# An antibody interface on an ArsR-family regulator

The target was an ArsR-family transcriptional regulator from the Patescibacteria group, possibly a single domain of the protein. The site spanned a pair of strands, their adjoining loops and neighbouring helices.

Target sequence: MNKELFSFIRAIGEPKRMLILNHLKKECCVGELWKRLGMAQNLTSHHLRVLKQAKLIKSEKRGLKVVYELNQENINKNLKILEGYLKK

Starting antibody Fv: VH: QVQLVQSGGGVVQPGRSLKLSCLASGYTITDHPMNWVKQRPGRGLEWIGRIIGYDGTTHYNQDFKDRFTISRDKSKNTLYLQMNSLRPEDTAVYYCARMRFQLLRDWGQGTLVTVSS VL: DIQMTQSPSTLSASVGDRVTITCKASENIEDDLSWYQQKPGKAPKLLIYGASYLETGVPSRFSGSGSGTDFTLTISSLQPDDFATYYCGQDYSNSYTFGQGTKVEVK

Predicted starting complex, target first:
Amino acid sequence: MNKELFSFIRAIGEPKRMLILNHLKKECCVGELWKRLGMAQNLTSHHLRVLKQAKLIKSEKRGLKVVYELNQENINKNLKILEGYLKK
Amino acid sequence: QVQLVQSGGGVVQPGRSLKLSCLASGYTITDHPMNWVKQRPGRGLEWIGRIIGYDGTTHYNQDFKDRFTISRDKSKNTLYLQMNSLRPEDTAVYYCARMRFQLLRDWGQGTLVTVSS
Amino acid sequence: DIQMTQSPSTLSASVGDRVTITCKASENIEDDLSWYQQKPGKAPKLLIYGASYLETGVPSRFSGSGSGTDFTLTISSLQPDDFATYYCGQDYSNSYTFGQGTKVEVK
């Protein structure tokens, strides 16, 4: 079993994390993502940490705030691995 | 090493169309948002729009969205700007730029478009 | 749309001078302000992001300050390589907007 793939699957297996990823896909990372999503700040920070640990997103610090973007390269890598598991 | 090499400019008559190209190397063009920026001679910078994500969601400056279309070809790793119904005020240098963390950090060399009678 | 207003439009200076350029946003953009340098025939180059953070490879004589609506770019001791046009830009909204530029030229 590929542990990296499993981490990826667990990270995307949460509706709020999929909402975050979909937002980052459509719009650039803004400093206060929780306001844009209408989610509680501490909950959003938790989900961003999970996504970052699973390498689905990257971050850059701007003083007191953090800017996020998709780690598209790693997402594509894991999607290809998952495709190999689910298709012949 | 990231490079953005632009082509497709030239002199065209008003009312005609032109398609600019921006060839990316050193990364896969769908991995980062790609932008077009216009600069008229002796003038400031004007953002045209961007294309984001694997599926190619686009966002435009309203001043351009009726006449300009941003697209890309994943197999050629190339970004495009389709410019229709060209006017003399479209005479400018056009830049492609790669966005990283909301900022335009990698730029092409620019392509001159001249619209004249 | 967020309008960005730079001043001055043109600035004459000598090597060694302290140069200050200002940028005003039409509404609060927090610290989502960047500065770009452009030399003739070249693409713009990012110098400063987040109002005050130097991009990699930018000399320490460049600095930025401000938040909200009022921002400043400072060159502490102008070098020959610094004669160029400078633009501020905001990345607070989904639509980038830029100042009209400040040309720094030889006195």

Antibody residues carry the prefix HC (heavy chain) or LC (light chain) and are numbered sequentially along each chain; unprefixed residues belong to the target. Every structure and binding outcome was computed, and none was measured. Each candidate was compared with its parent, the best design up to that point.

## CDR-H3 and the light-chain loops

The first candidate combined HC F101I and HC L103Y. HC F101 lay against strand residues K58, S59, E60, V67 and E69, with backbone hydrogen bonds to R62 and E69, whereas HC L103 only grazed E60 and R62. Computationally, this candidate bound far less favorably than the parent. No reliable pose emerged. Loss of the broad aromatic contact was a plausible cause, although the swaps were not separated.

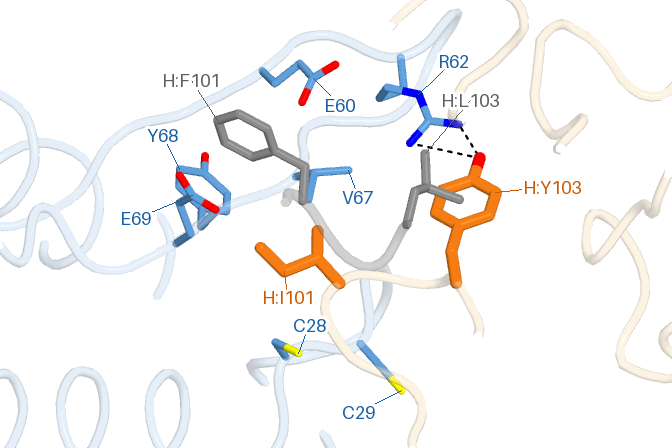
HC F101I and HC L103Y near target E60, R62, V67 and E69, with old side chains gray, new ones orange and target residues blue. Dashes in these pictures mark polar contacts in a single prediction; the text follows the consensus of the predictions, so the two can differ.

Next came LC E30D and LC G50D. LC E30 paired with K65 while lying near the like-charged E32, and LC G50 brushed R62. Introducing both was predicted to lower binding. The shorter LC D30 kept no steady contact. LC D50 gained a salt bridge to R62, but LC Y49 and LC Y53 lost contacts, suggesting that the added side chain disturbed its neighbours.

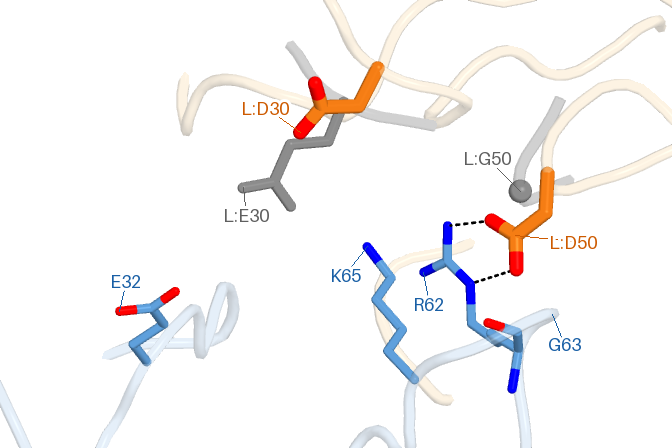
LC G50D and LC E30D near target E32, R62 and K65.

HC F101P altered only the residue spanning the strands. With this swap, the target was expected to be held far more weakly. Again, no dependable pose was found. Proline lacks both the aromatic ring and a backbone NH, so it probably compromised packing and hydrogen bonding together.

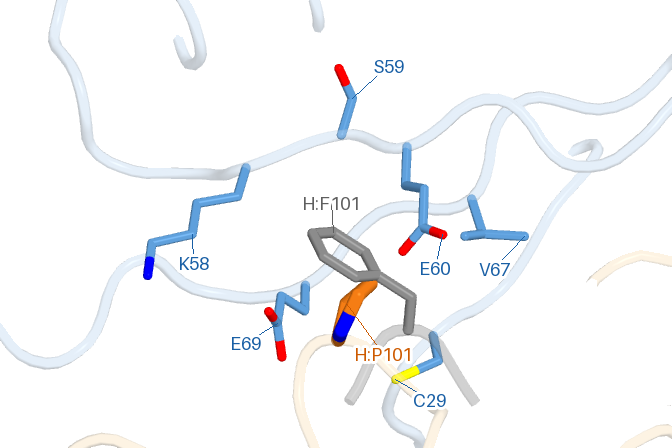
HC F101P near target K58, S59, E60, V67 and E69.

LC Y53W was paired with LC N94F. The tyrosine rested on R62 and G63 and hydrogen-bonded to the G63 backbone; the asparagine touched and hydrogen-bonded to E27. Applied to the parent, the pair was about binding-neutral in the model. Both new rings preserved the packing without the hydrogen bonds, which therefore seemed dispensable or compensated.

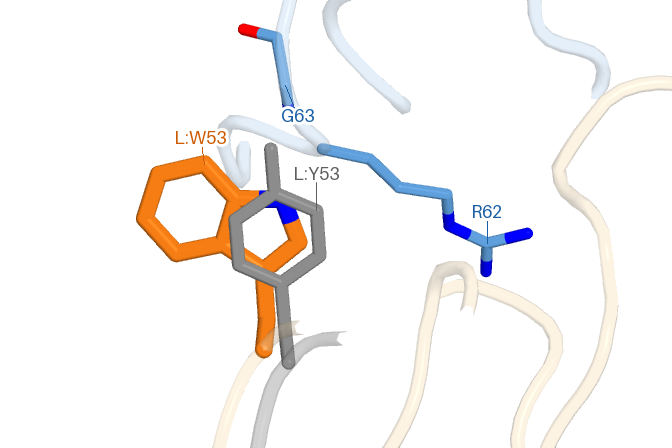
LC Y53W near target R62 and G63.

## The helical flank and the strands

HC D31Y changed a CDR-H1 aspartate lying against Q72 and E73. This variant's predicted affinity was higher than the parent's. The tyrosine retained both contacts and added a hydrogen bond to N76, probably benefiting from its longer reach and from the removal of a negative charge beside E73. It became the new parent.

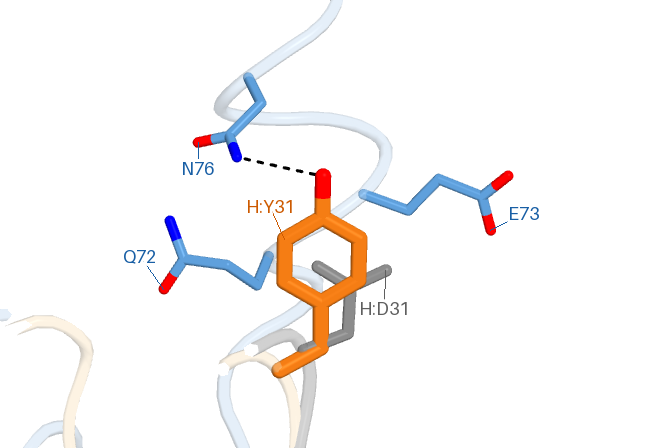
HC D31Y near target Q72, E73 and N76.

LC Y49F removed the hydroxyl from a framework residue resting on E60. The model indicated essentially unaltered binding. Phenylalanine kept that contact, suggesting that the ring sufficed, although some heavy-chain contacts shifted. The parent was retained.

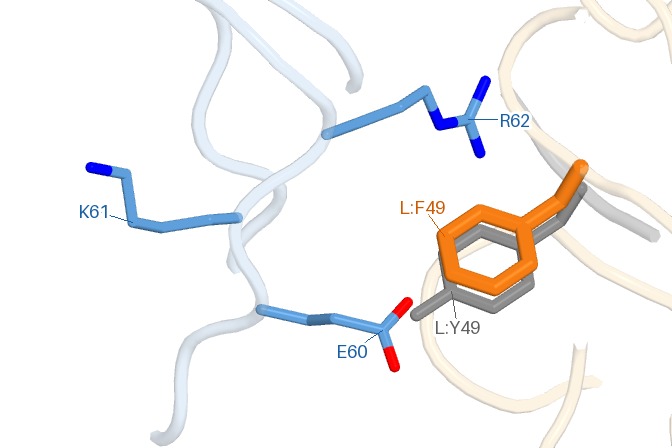
LC Y49F near target E60, K61 and R62.

The next candidate carried HC Q102H and LC G50S. HC Q102 touched C28, C29 and V67 and hydrogen-bonded to the C29 backbone, while LC G50 skimmed R62. Computationally, it bound less favorably than the parent. The histidine met C29 and V30 without the hydrogen bond, and the serine pressed on R62. Salt bridges from LC E30 to K65 and LC D32 to R62 disappeared, so either swap might have unsettled the fit.

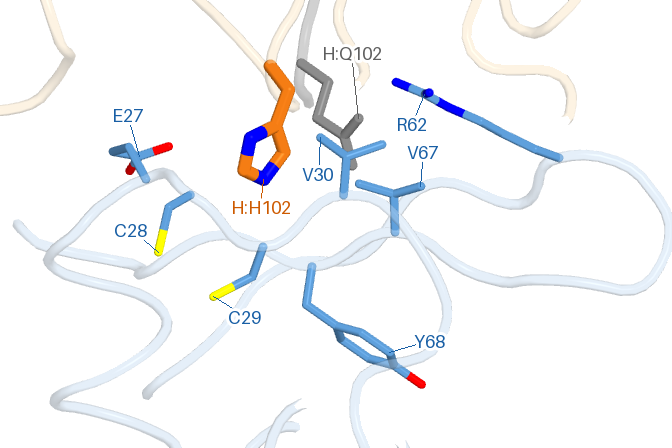
HC Q102H near target C28, C29, V30 and V67.

## Around E27 and the basic residues R62 and K65

HC I52L and HC M99F changed a CDR-H2 residue touching K26 and a CDR-H3 residue with no steady contact in this parent. Introducing them was predicted to lower binding sharply. The leucine moved to E27, which the phenylalanine scarcely reached, while HC Q102 left V67 and LC D32 lost R62. The altered shapes may have shifted the heavy chain on the site.

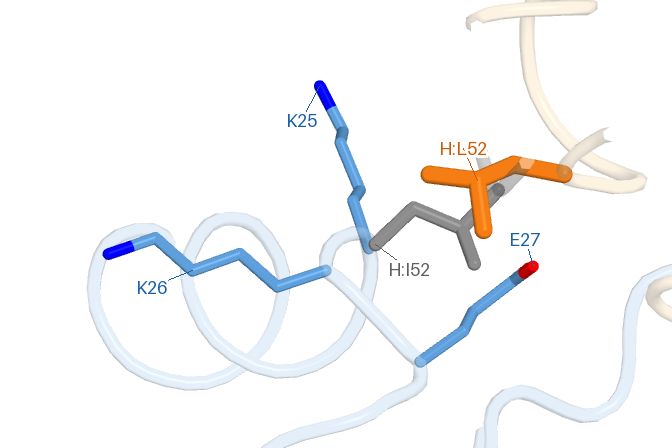
HC I52L near target K25, K26 and E27.

LC G50Q changed only the glycine at the edge of R62. With this swap, the target was expected to be held more weakly. Glutamine packed against R62, but LC D32 lost its bridge to that arginine and LC Y49 left E60. All three replacements of LC G50 also brought HC L103 against R62, suggesting that a side chain here crowded the arginine into a different arrangement.

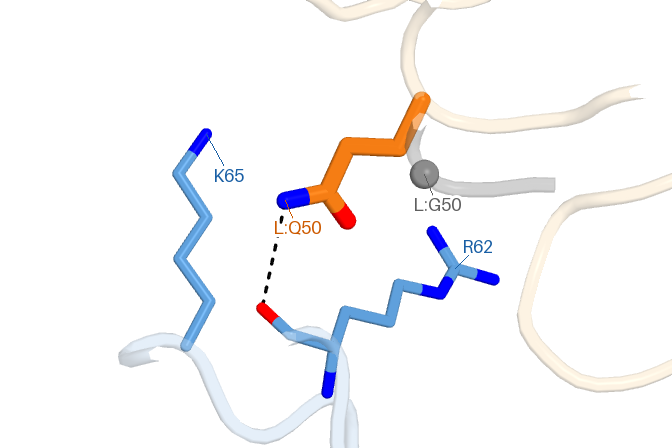
LC G50Q near target R62 and K65.

LC D31Y and LC D32E altered adjacent CDR-L1 aspartates, the first paired with K65 and the second with both R62 and K65. Applied to the parent, they disfavored predicted binding. The glutamate kept both bridges, but the tyrosine found no stable partner, making the lost charge at LC 31 the likelier cause.

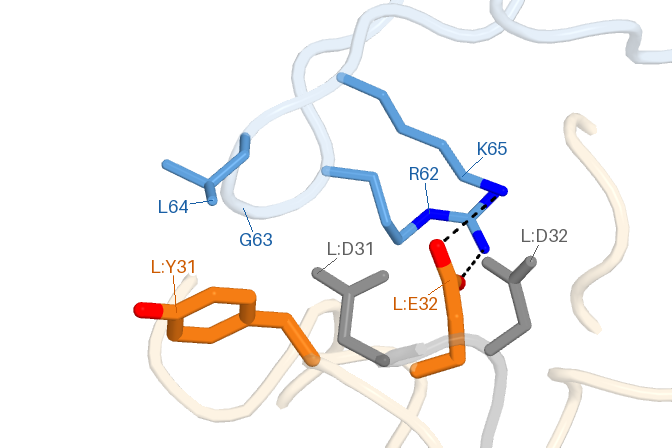
LC D32E and LC D31Y near target R62 and K65.

HC G53M and LC D91E replaced a glycine grazing K25 and an aspartate bridged to R62. This variant's modelled affinity was lower than the parent's. Methionine made no lasting contact, and glutamate only brushed C29, V30 and R62, while LC D32 also lost its R62 bridge. Preserving charge apparently did not preserve the geometry needed for pairing.

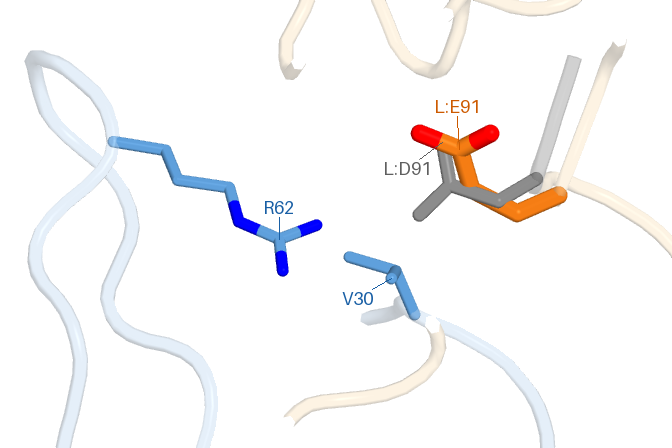
LC D91E near target V30 and R62.

## The backbone near K25 and the surrounding contacts

HC P33K was combined with HC Q102G. The proline had no steady contact, whereas the glutamine lay against C28, C29 and V67 and bonded to the C29 backbone. The model indicated improved binding. The lysine hydrogen-bonded to the backbone of L24, K25 and E27, plausibly because exposed carbonyls at a helix end suit a positive group. Glycine only grazed C29, and HC Y54 gained a hydrogen bond to N76. Although LC E30 lost K65 and LC D32 lost R62, both swaps were carried forward, their separate contributions unresolved.

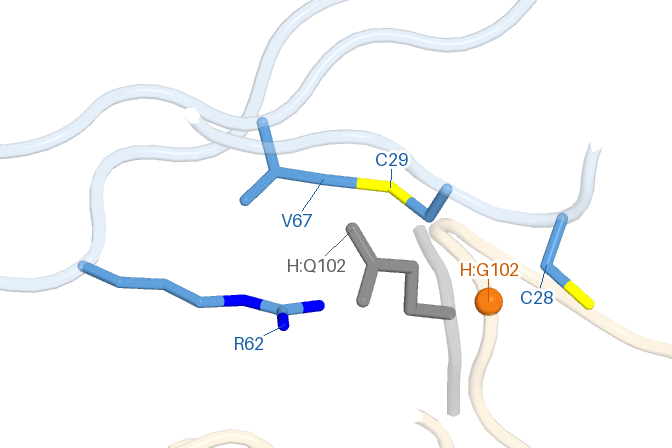
HC Q102G near target C28, C29 and V67.

HC Y31D and HC G102R then replaced the tyrosine contacting Q72, E73 and N76 and the glycine beside C29. Computationally, this candidate bound less favorably than the parent. The aspartate bonded to N76 but sat near E73, while the arginine reached V67 but approached R62 and K65. Like-charge repulsion at either position could have outweighed the restored bridge from LC D32 to R62.

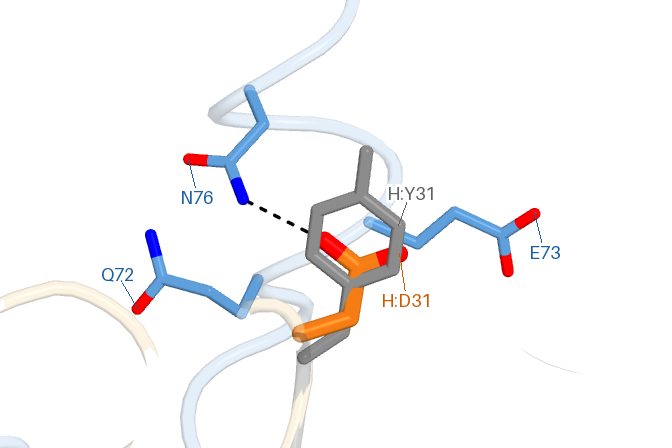
HC Y31D near target Q72, E73 and N76.

LC D91Y changed a CDR-L3 aspartate that by now made only marginal contact with R62. Introducing it was predicted to lower binding. The tyrosine hydrogen-bonded to R62 and HC F101 gained Y68, so the contacts did not explain the decline. Like the earlier glutamate, it may have been too large.

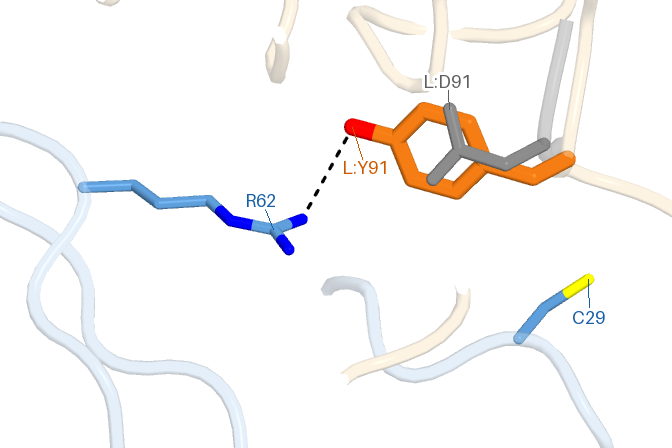
LC D91Y near target C29 and R62.

HC Y54Q and LC Y53F replaced two tyrosines. The first touched Q72 and N76 and bonded to N76; the second lay on R62 and G63 and bonded to the R62 backbone. With both swaps, the target was expected to be held more tightly. Glutamine kept the Q72 contact and N76 bond, and phenylalanine kept the packing. HC R50 gained C28 and HC F101 gained Y68, while HC Y31 lost its N76 bond. A subtle reseating may have helped, but neither swap could be credited alone. Both were kept.

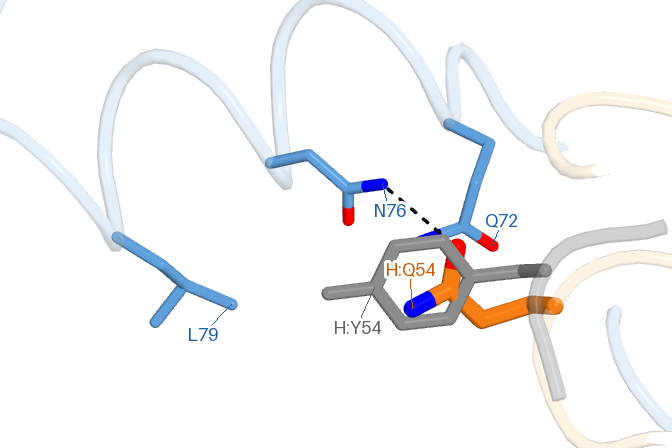
HC Y54Q near target Q72 and N76.

## The interface as a whole

The best design carried HC D31Y, HC P33K, HC Y54Q, HC Q102G and LC Y53F. It was predicted to bind far better than the starting antibody, with a confidently modelled interface.

Final sequence: VH: QVQLVQSGGGVVQPGRSLKLSCLASGYTITYHKMNWVKQRPGRGLEWIGRIIGQDGTTHYNQDFKDRFTISRDKSKNTLYLQMNSLRPEDTAVYYCARMRFGLLRDWGQGTLVTVSS VL: DIQMTQSPSTLSASVGDRVTITCKASENIEDDLSWYQQKPGKAPKLLIYGASFLETGVPSRFSGSGSGTDFTLTISSLQPDDFATYYCGQDYSNSYTFGQGTKVEVK

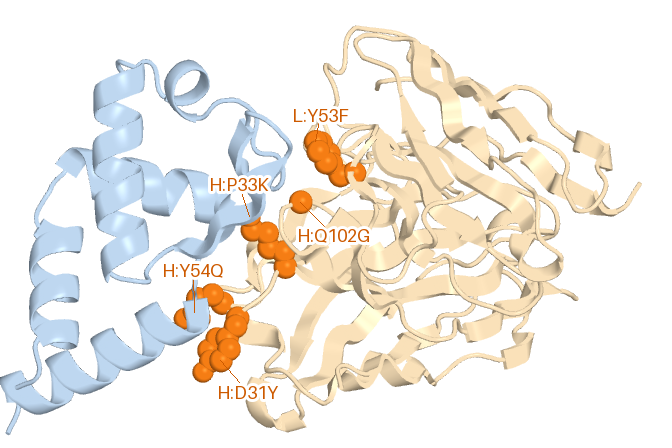
The final complex, with the target pale blue, the binder pale orange and side chains differing from the start shown as orange spheres.

The predictions favored phenylalanine at HC 101 across the target's strands and tyrosine at HC 31 against Q72 and E73. They also favored, as pairs, lysine at HC 33 facing the backbone near K25 with glycine at HC 102, and glutamine at HC 54 bonding to N76 with phenylalanine at LC 53. Aspartates at LC 31 and LC 32 complemented K65, while aromatic rings at LC 49 and LC 53 covered E60, R62 and G63 without apparently needing hydroxyls.

The predictions argued against replacing HC F101, enlarging LC G50 or LC D91, combining HC I52L with HC M99F, and adding like charges beside E73, R62 or K65. An extra contact with R62 was not enough to improve predicted binding.